# Recognition of N-(5'-phosphoribosyl)anthranilate isomerase by a minibinder

The target, N-(5'-phosphoribosyl)anthranilate isomerase: MRPLVKICGNYHQEDVASVSATDVDYMGFVFVASKRQVTIGQVKSWLDAPGMNQKIVALFVNESISVIKEVYNALPVEVIQCHGTESIEYIKELRAELDCEIWKVIHADDQALAVMSSFEGLVDGYVVDCKVSGQWGGTGQSFNWDLIPSFLEEGKRQSVKVLIAGGVAPQNIDKLVSYQPDGIDISSGVETNGHKDQNKIEYIIERVSHLANNNERVSR

The starting binder, 94 residues long: SDEEEEERREFFDELNELLREFVKELKEEGVDLDDPEEARAAKEELKERIRAIKKKYPGFANFNFRSLVLGIIFVDDPELYTDEEKAEIPKILQ

The predicted pose of the binder on its target:
Amino acid sequence: MRPLVKICGNYHQEDVASVSATDVDYMGFVFVASKRQVTIGQVKSWLDAPGMNQKIVALFVNESISVIKEVYNALPVEVIQCHGTESIEYIKELRAELDCEIWKVIHADDQALAVMSSFEGLVDGYVVDCKVSGQWGGTGQSFNWDLIPSFLEEGKRQSVKVLIAGGVAPQNIDKLVSYQPDGIDISSGVETNGHKDQNKIEYIIERVSHLANNNERVSR
Amino acid sequence: SDEEEEERREFFDELNELLREFVKELKEEGVDLDDPEEARAAKEELKERIRAIKKKYPGFANFNFRSLVLGIIFVDDPELYTDEEKAEIPKILQ
Repeated sequence: MRPLVKICGNYHQEDVASVSATDVDYMGFVFVASKRQVTIGQVKSWLDAPGMNQKIVALFVNESISVIKEVYNALPVEVIQCHGTESIEYIKELRAELDCEIWKVIHADDQALAVMSSFEGLVDGYVVDCKVSGQWGGTGQSFNWDLIPSFLEEGKRQSVKVLIAGGVAPQNIDKLVSYQPDGIDISSGVETNGHKDQNKIEYIIERVSHLANNNERVSR
Repeated sequence: SDEEEEERREFFDELNELLREFVKELKEEGVDLDDPEEARAAKEELKERIRAIKKKYPGFANFNFRSLVLGIIFVDDPELYTDEEKAEIPKILQ
């Protein structure tokens, strides 16, 4: 089985068109002030286009539950992604108000497994956002992927999916897939000139599908 | 439009540079964001600096302070902020 593929940060009709033309599983939209922020009206207009089959993920950072409900009620959202420092009590309240999946982003550090454990039973998945390593002058671009197996084992223990995010791109996809994550979450790594590039996305899908087939053969 | 999209990128790039410098200053000065008075002073100083940038970009002046800070550190260039910074900076917003 290939990993799930999520393409996030769609903020233009061109992005939605490029992503919807591919076999990715999730399309993510950011409702937070940013270069890629969207409005309900924009997303609604893009989702009216025929042929779109991806599941919709709406991303928030420490947002009020009433604002999240407004988005949830206006769009066919299948997942609310909590990308900030949302507390256990906040997630409990959010879960009581909505009937969709809730994913919590875990910012990978020495405490990440303890943080994941504290959300057990409250979320349907995690997105592990690997931090930038400071080993090359404090602005390094490397992930500490050595920790991925421990995050995956914790997700298995909780019976929830774990996606890996943070700088995922064509040049590193083969190595990431070798860890056999439940999914991958990509934003700028499949963009050209700030917008989603269908060819890069198709390359990602081809690589994850090919490597998953090879891993299956080897493990027999 | 392409022109509007480019101005949005410039606006957020400048805000990111501002926030990175401001966080560095807080650390060098030993500001304690768990202290309500120090957090409030940091908040007001950052608000003033952001207001100055908003004057250069009147088409994007409607973004509120809290939303801008959170979007910058978690969404726009999250790899530029450490996990400690992601835990500490939101205390300015309280």

The site consists mostly of loops. Binder helix 1 lies against target A33, S34 and K35 and reaches Y11 and H195. Helix 3 covers target V30, V32, V61 and the region around H83 and H107, while helix 4 approaches target D109.

All structures and binding outcomes here are computed, not measured. Each step changes the best design so far, called the parent, and is compared with it.

## The A33–K35 loop and the D109 edge

Step 1 modifies the binder through F63Q/G71I, and its predicted affinity falls sharply. No reliable pose emerges. In the parent, loop residue F63 rests on target A33, and G71 in helix 3 grazes target V32 and A33. Isoleucine may not fit where glycine sits, though the loss of the ring could also matter.

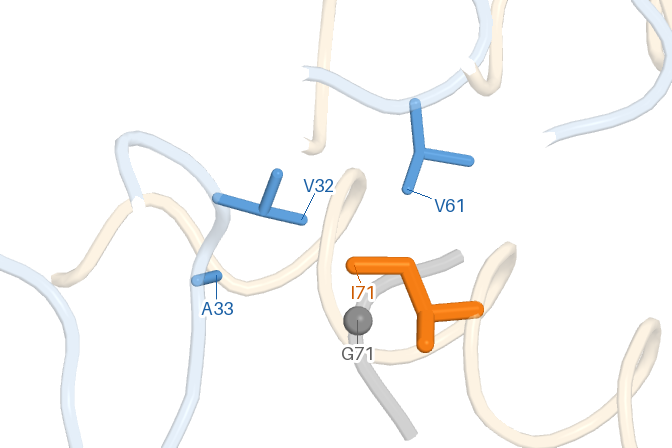
G71I laid onto the parent's pose near target V32, A33 and V61, with the old side chain gray, the new one orange and target residues blue. Throughout, dashed lines are the polar contacts of just the one model drawn; a bond that most other predictions lack is treated as absent in the text.

The outcome of F12P in step 2 is a predicted loss of engagement. F12 in helix 1 spreads over target A33, S34 and K35, whereas proline only brushes K35. The pose shifts, and binder D13 loses its salt bridge to K35. Proline offers less surface and probably disturbs the helix as well.

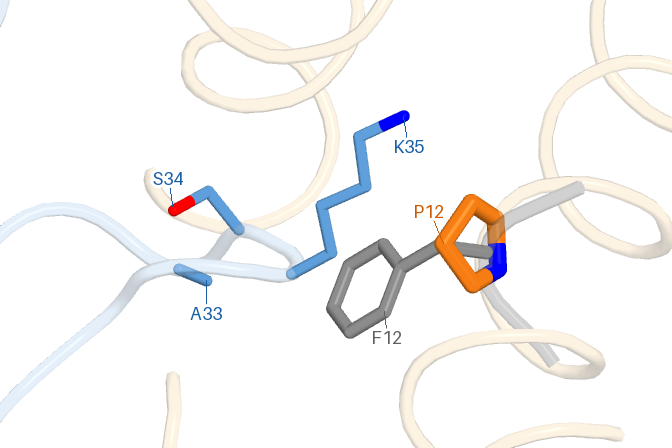
F12P beside target A33, S34 and K35.

When E6A/D83N is applied in step 3, binding is expected to strengthen greatly. Position 6 in helix 1 has no lasting target contact before or after. In helix 4, D83 sits against the like charge of target D109, and asparagine replaces that repulsion with a hydrogen bond. This is the likely source of the gain, although neither change is tested alone and binder F74 and V75 lose some packing. The variant becomes the parent.

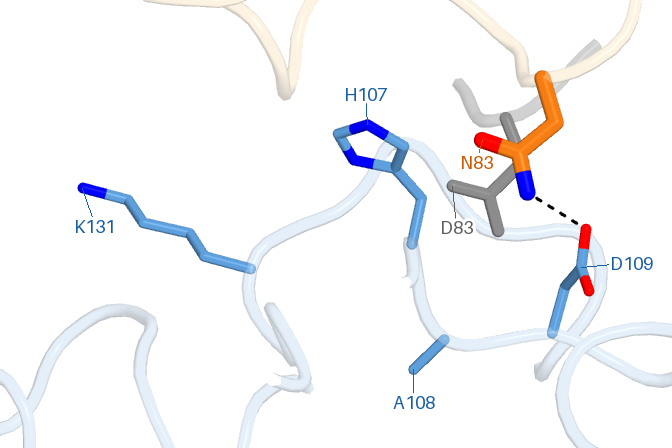
D83N among target H107, A108, D109 and K131.

Step 4 introduces F12N, and modelled affinity drops steeply, with no dependable pose. Like proline, a small polar amide cannot replace the ring lying across target A33–K35. Together the two variants suggest that this loop needs a broad nonpolar cover.

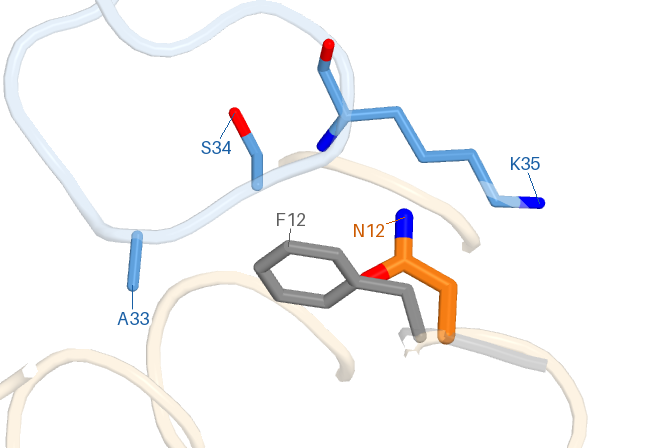
F12N laid onto the parent's pose at target A33, S34 and K35.

## Helices 1 and 3 across the site

For E5R/G71L in step 5, the predicted result is a large loss. The complex cannot be placed with confidence. E5 in helix 1 accepts a hydrogen bond from target H195, a role that arginine's side chain cannot fill. Leucine again puts bulk at position 71, beside target V32 and A33. Either change could be responsible.

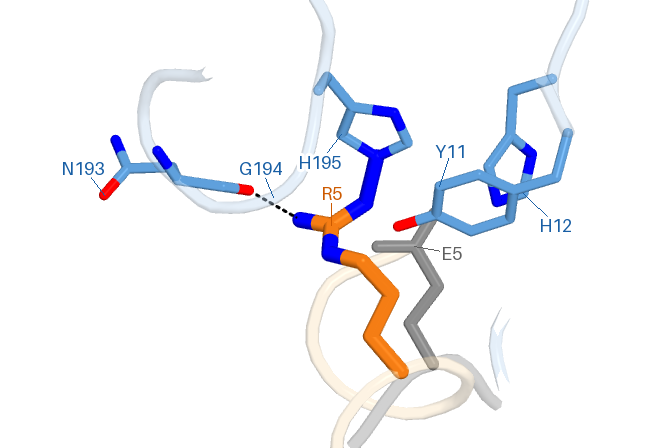
E5R near target Y11, H12, N193, G194 and H195.

With F74E/D76I in step 6, binding should weaken greatly, and again no convincing pose forms. Both positions lie in helix 3. The parent's F74 nestles against target V61, H83, G84 and T85, where a carboxylate would probably be costly to shield from water. D76 lies along target S34 and K35 and hydrogen-bonds to the K35 backbone, which an isoleucine side chain cannot do.

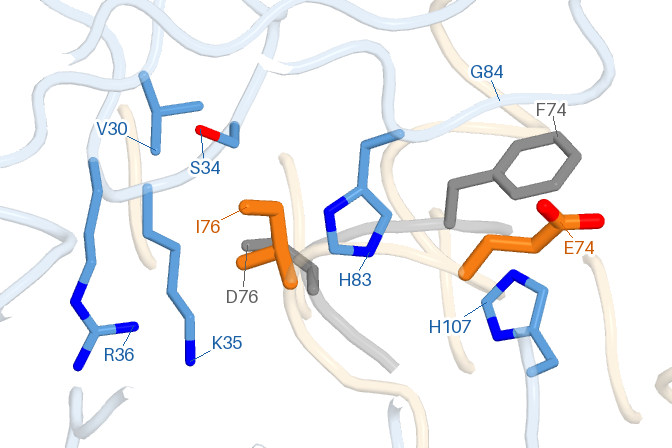
F74E/D76I with target V30, S34, K35, R36, H83, G84 and H107.

Step 7 alters helix 1 through E5S/R8Q, and computed affinity falls far below the parent's. Serine gives up the bond to target H195 and only skims target Y11 and H12. Glutamine keeps arginine's bond to the target S34 backbone and adds one to the K35 backbone, but no longer packs against K35. Backbone bonds apparently do not make up for the shorter reach of this pair.

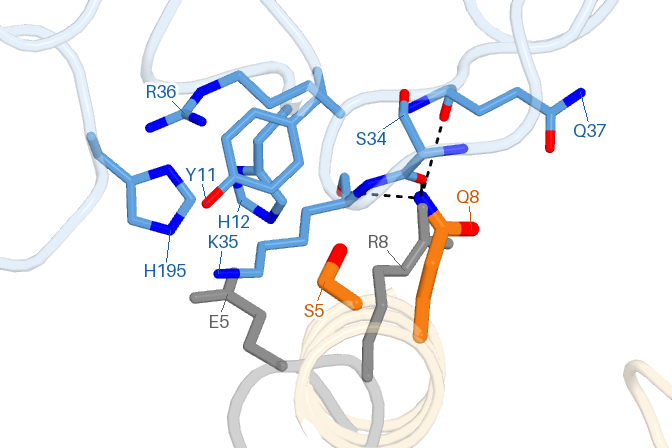
E5S/R8Q with target Y11, H12, S34, K35, R36, Q37 and H195.

The predicted effect of R8K/F74R in step 8 is a heavy loss. Lysine still lies on target K35 but trades the S34 backbone bond for one to Q37. R74 hydrogen-bonds to target H107 and the G84 backbone, yet leaves V61 and T85. The pose shifts, and binder E5, R66 and S67 lose their hydrogen bonds to the target. The new polar contacts seem a poor exchange for the original fit.

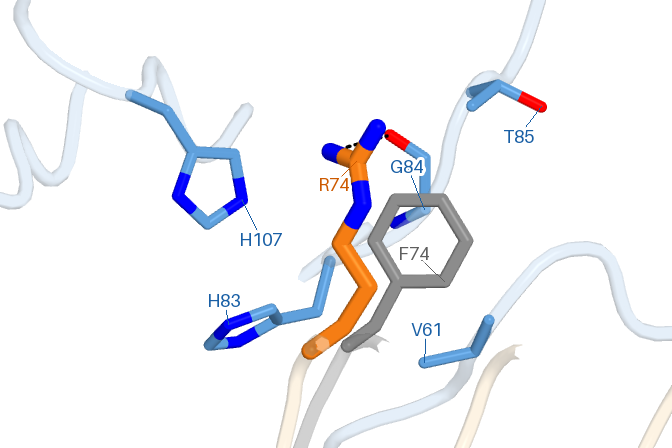
F74R among target V61, H83, G84, T85 and H107.

## The binder's loops and the rim near K131

When Y81Q/E84D is applied in step 9, binding is expected to weaken. Loop residue Y81 is at the fringe of target S133, and glutamine is just as marginal at target K131. Position 84 in helix 4 makes no persistent contact in either form. The pose shifts, and the packing of binder F74 on T85 and E79 on K131 disappears, so the effect is probably indirect.

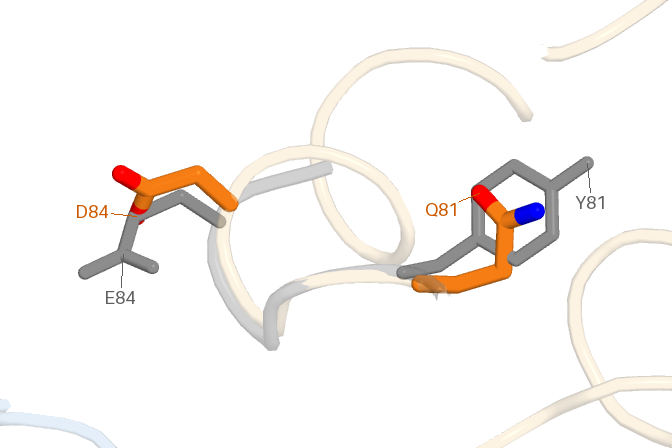
Y81Q/E84D, with the old binder laid onto the new pose and no target residue close enough to draw.

Step 10 makes the change F63L, and predicted affinity holds about steady. The ring's packing on target A33 and Q37 dwindles to a light touch on Q37, so it appears dispensable. This turns suspicion in step 1 toward G71I, although leucine does not show that glutamine is tolerated. The parent is retained.

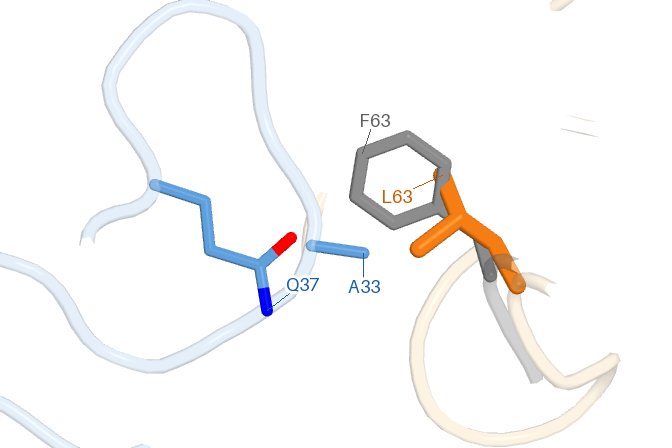
F63L beside target A33 and Q37.

The outcome of Y81F in step 11 is a predicted improvement. Without the hydroxyl, the residue exchanges its slight contact with target S133 for a bond from its own backbone to target K131. Binder D76 gains a salt bridge to K35, and E5 engages Y11 and H195 more fully. Since the ring itself makes no new contact, the benefit may come from how the loop settles. Y81F is carried forward.

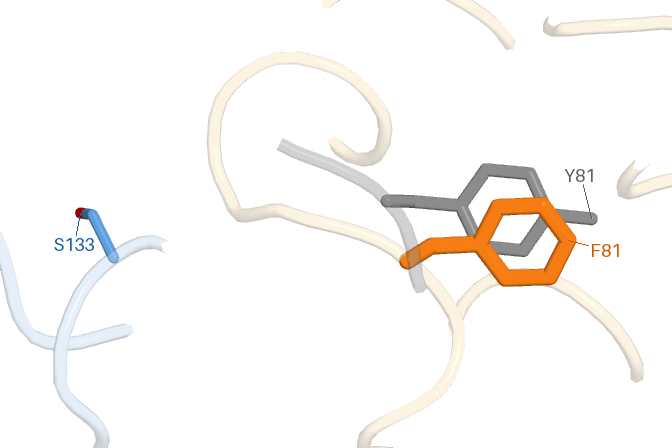
Y81F near target S133.

With F74H/F81L in step 12, binding should weaken markedly. Histidine keeps target V61 and G84 but no longer packs on H83 or T85, though its backbone bonds to H83. Leucine loses the bond to target K131. Both replacements are smaller than phenylalanine, and histidine is more polar, so either may loosen the fit.

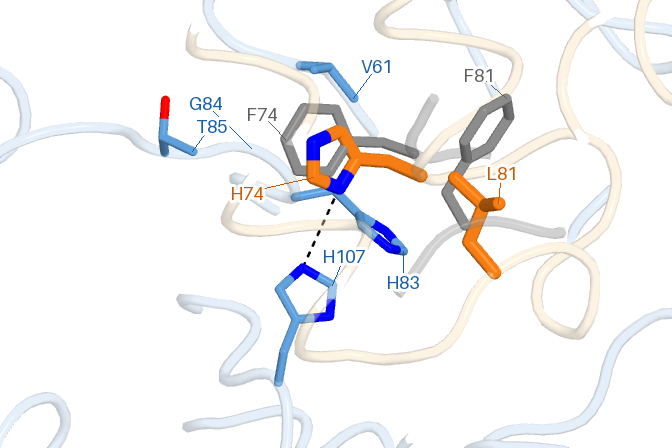
F74H/F81L with target V61, H83, G84, T85 and H107.

Step 13 brings in P78W, and modelled affinity plunges. The loop proline hardly reaches target K131, while tryptophan hydrogen-bonds to the backbone of target W136. The pose shifts toward new contacts with V132 and W136, and binder R66 and S67 lose their bonds to the N62 and A33 backbones. The bulky ring seems to gain the rim at the expense of the center.

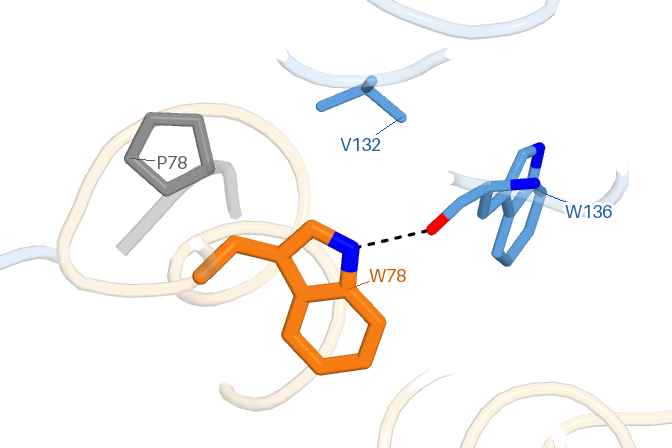
P78W near target V132 and W136.

For R9L/K86E in step 14, the computed result is a large loss. Leucine in helix 1 packs on target K35 as arginine does. In helix 4, glutamate turns repulsion from target K131 into a salt bridge and bonds to H107, but approaches the like charge of target D129. Binder E5 also loses Y11 and H195. The charge reversal may simply trade one repulsion for another, though R9L could share the blame.

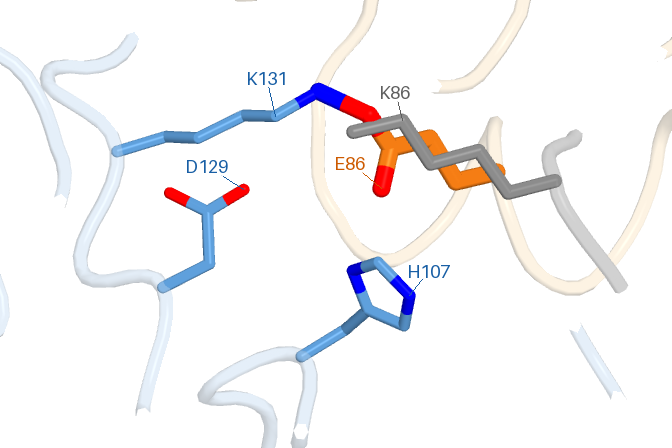
K86E among target H107, D129 and K131.

## The nonpolar patches and their surroundings

When F12N/F74E is applied in step 15, binding is expected to weaken drastically, and no credible pose remains. The rings covering target A33–K35 and the V61 patch both give way to polar groups. F12N is already damaging alone, so this adds little evidence about position 74.

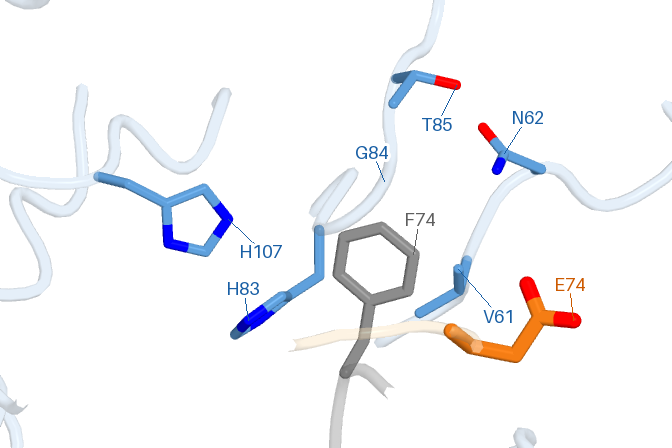
F74E among target V61, N62, H83, G84, T85 and H107.

Step 16 modifies the binder through R8N/V75Y, and predicted affinity is essentially unchanged. Asparagine retains only the K35 backbone bond from arginine's contacts with target S34, K35 and Q37. Tyrosine in helix 3 keeps target V30 and leaves V32 for S34 and L59. Both changes may be tolerated, or one may offset the other. The parent stays.

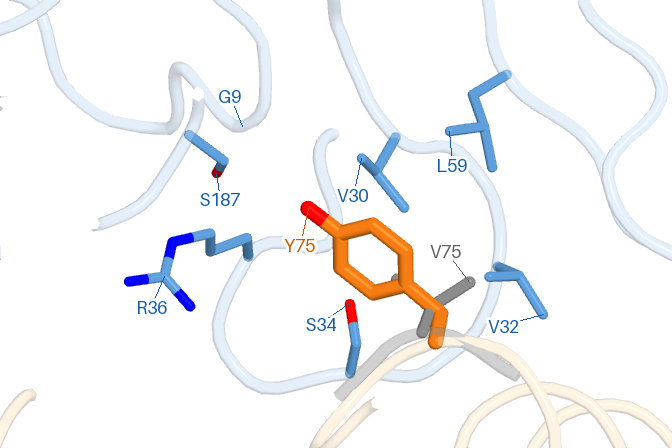
V75Y with target G9, V30, V32, S34, R36, L59 and S187.

The outcome of F60E/D77G in step 17 is a predicted improvement. Neither loop position holds a lasting target contact, before or after. Elsewhere, binder F63 gains packing on Q37 and N83 bonds to the H107 backbone, while E5 and R8 lose some contacts. These differences do not clearly explain the gain. Both changes are kept.

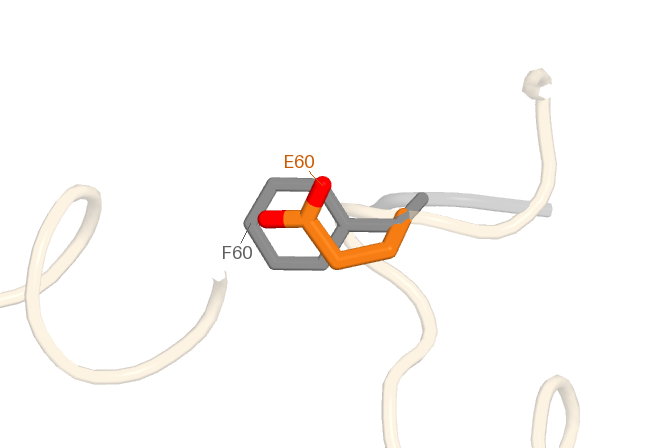
F60E, with no target residue close enough to draw.

## What the site asks of a binder

The best design carries E6A/F60E/D77G/Y81F/D83N. It has a confidently modelled interface and is predicted to bind far better than the starting binder.

Its sequence: SDEEEAERREFFDELNELLREFVKELKEEGVDLDDPEEARAAKEELKERIRAIKKKYPGEANFNFRSLVLGIIFVDGPELFTNEEKAEIPKILQ

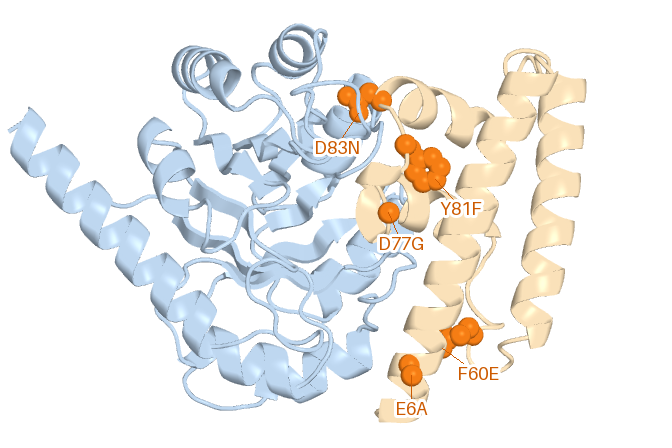
The final complex, with the target pale blue, the binder pale orange and side chains that differ from the start as orange spheres.

The predictions favor phenylalanine at binder position 12, over target A33–K35, and at 74, against target V61, G84, T85 and H107. The evidence is direct for 12, while 74 is only ever changed alongside another position. Between these patches, nonpolar L68, L70 and V75 cover target A33, V61, V30 and V32.

Around this core, the favored designs keep acidic D13 and D76 beside target K35, E5 within reach of H195, and R66 and S67 bonded to the target backbone. Facing target D109, they have a neutral hydrogen-bonding amide at 83. Phenylalanine is preferred to tyrosine at 81, and there is some latitude at 63 and perhaps at 8 and 75.

The predictions argue against proline or asparagine at 12 and tryptophan at 78. From paired changes, they also caution against bulk at 71, polar or charged groups at 74, and acids close to target D109 or D129. New contacts at the rim appear to be worth little when they displace the central fit.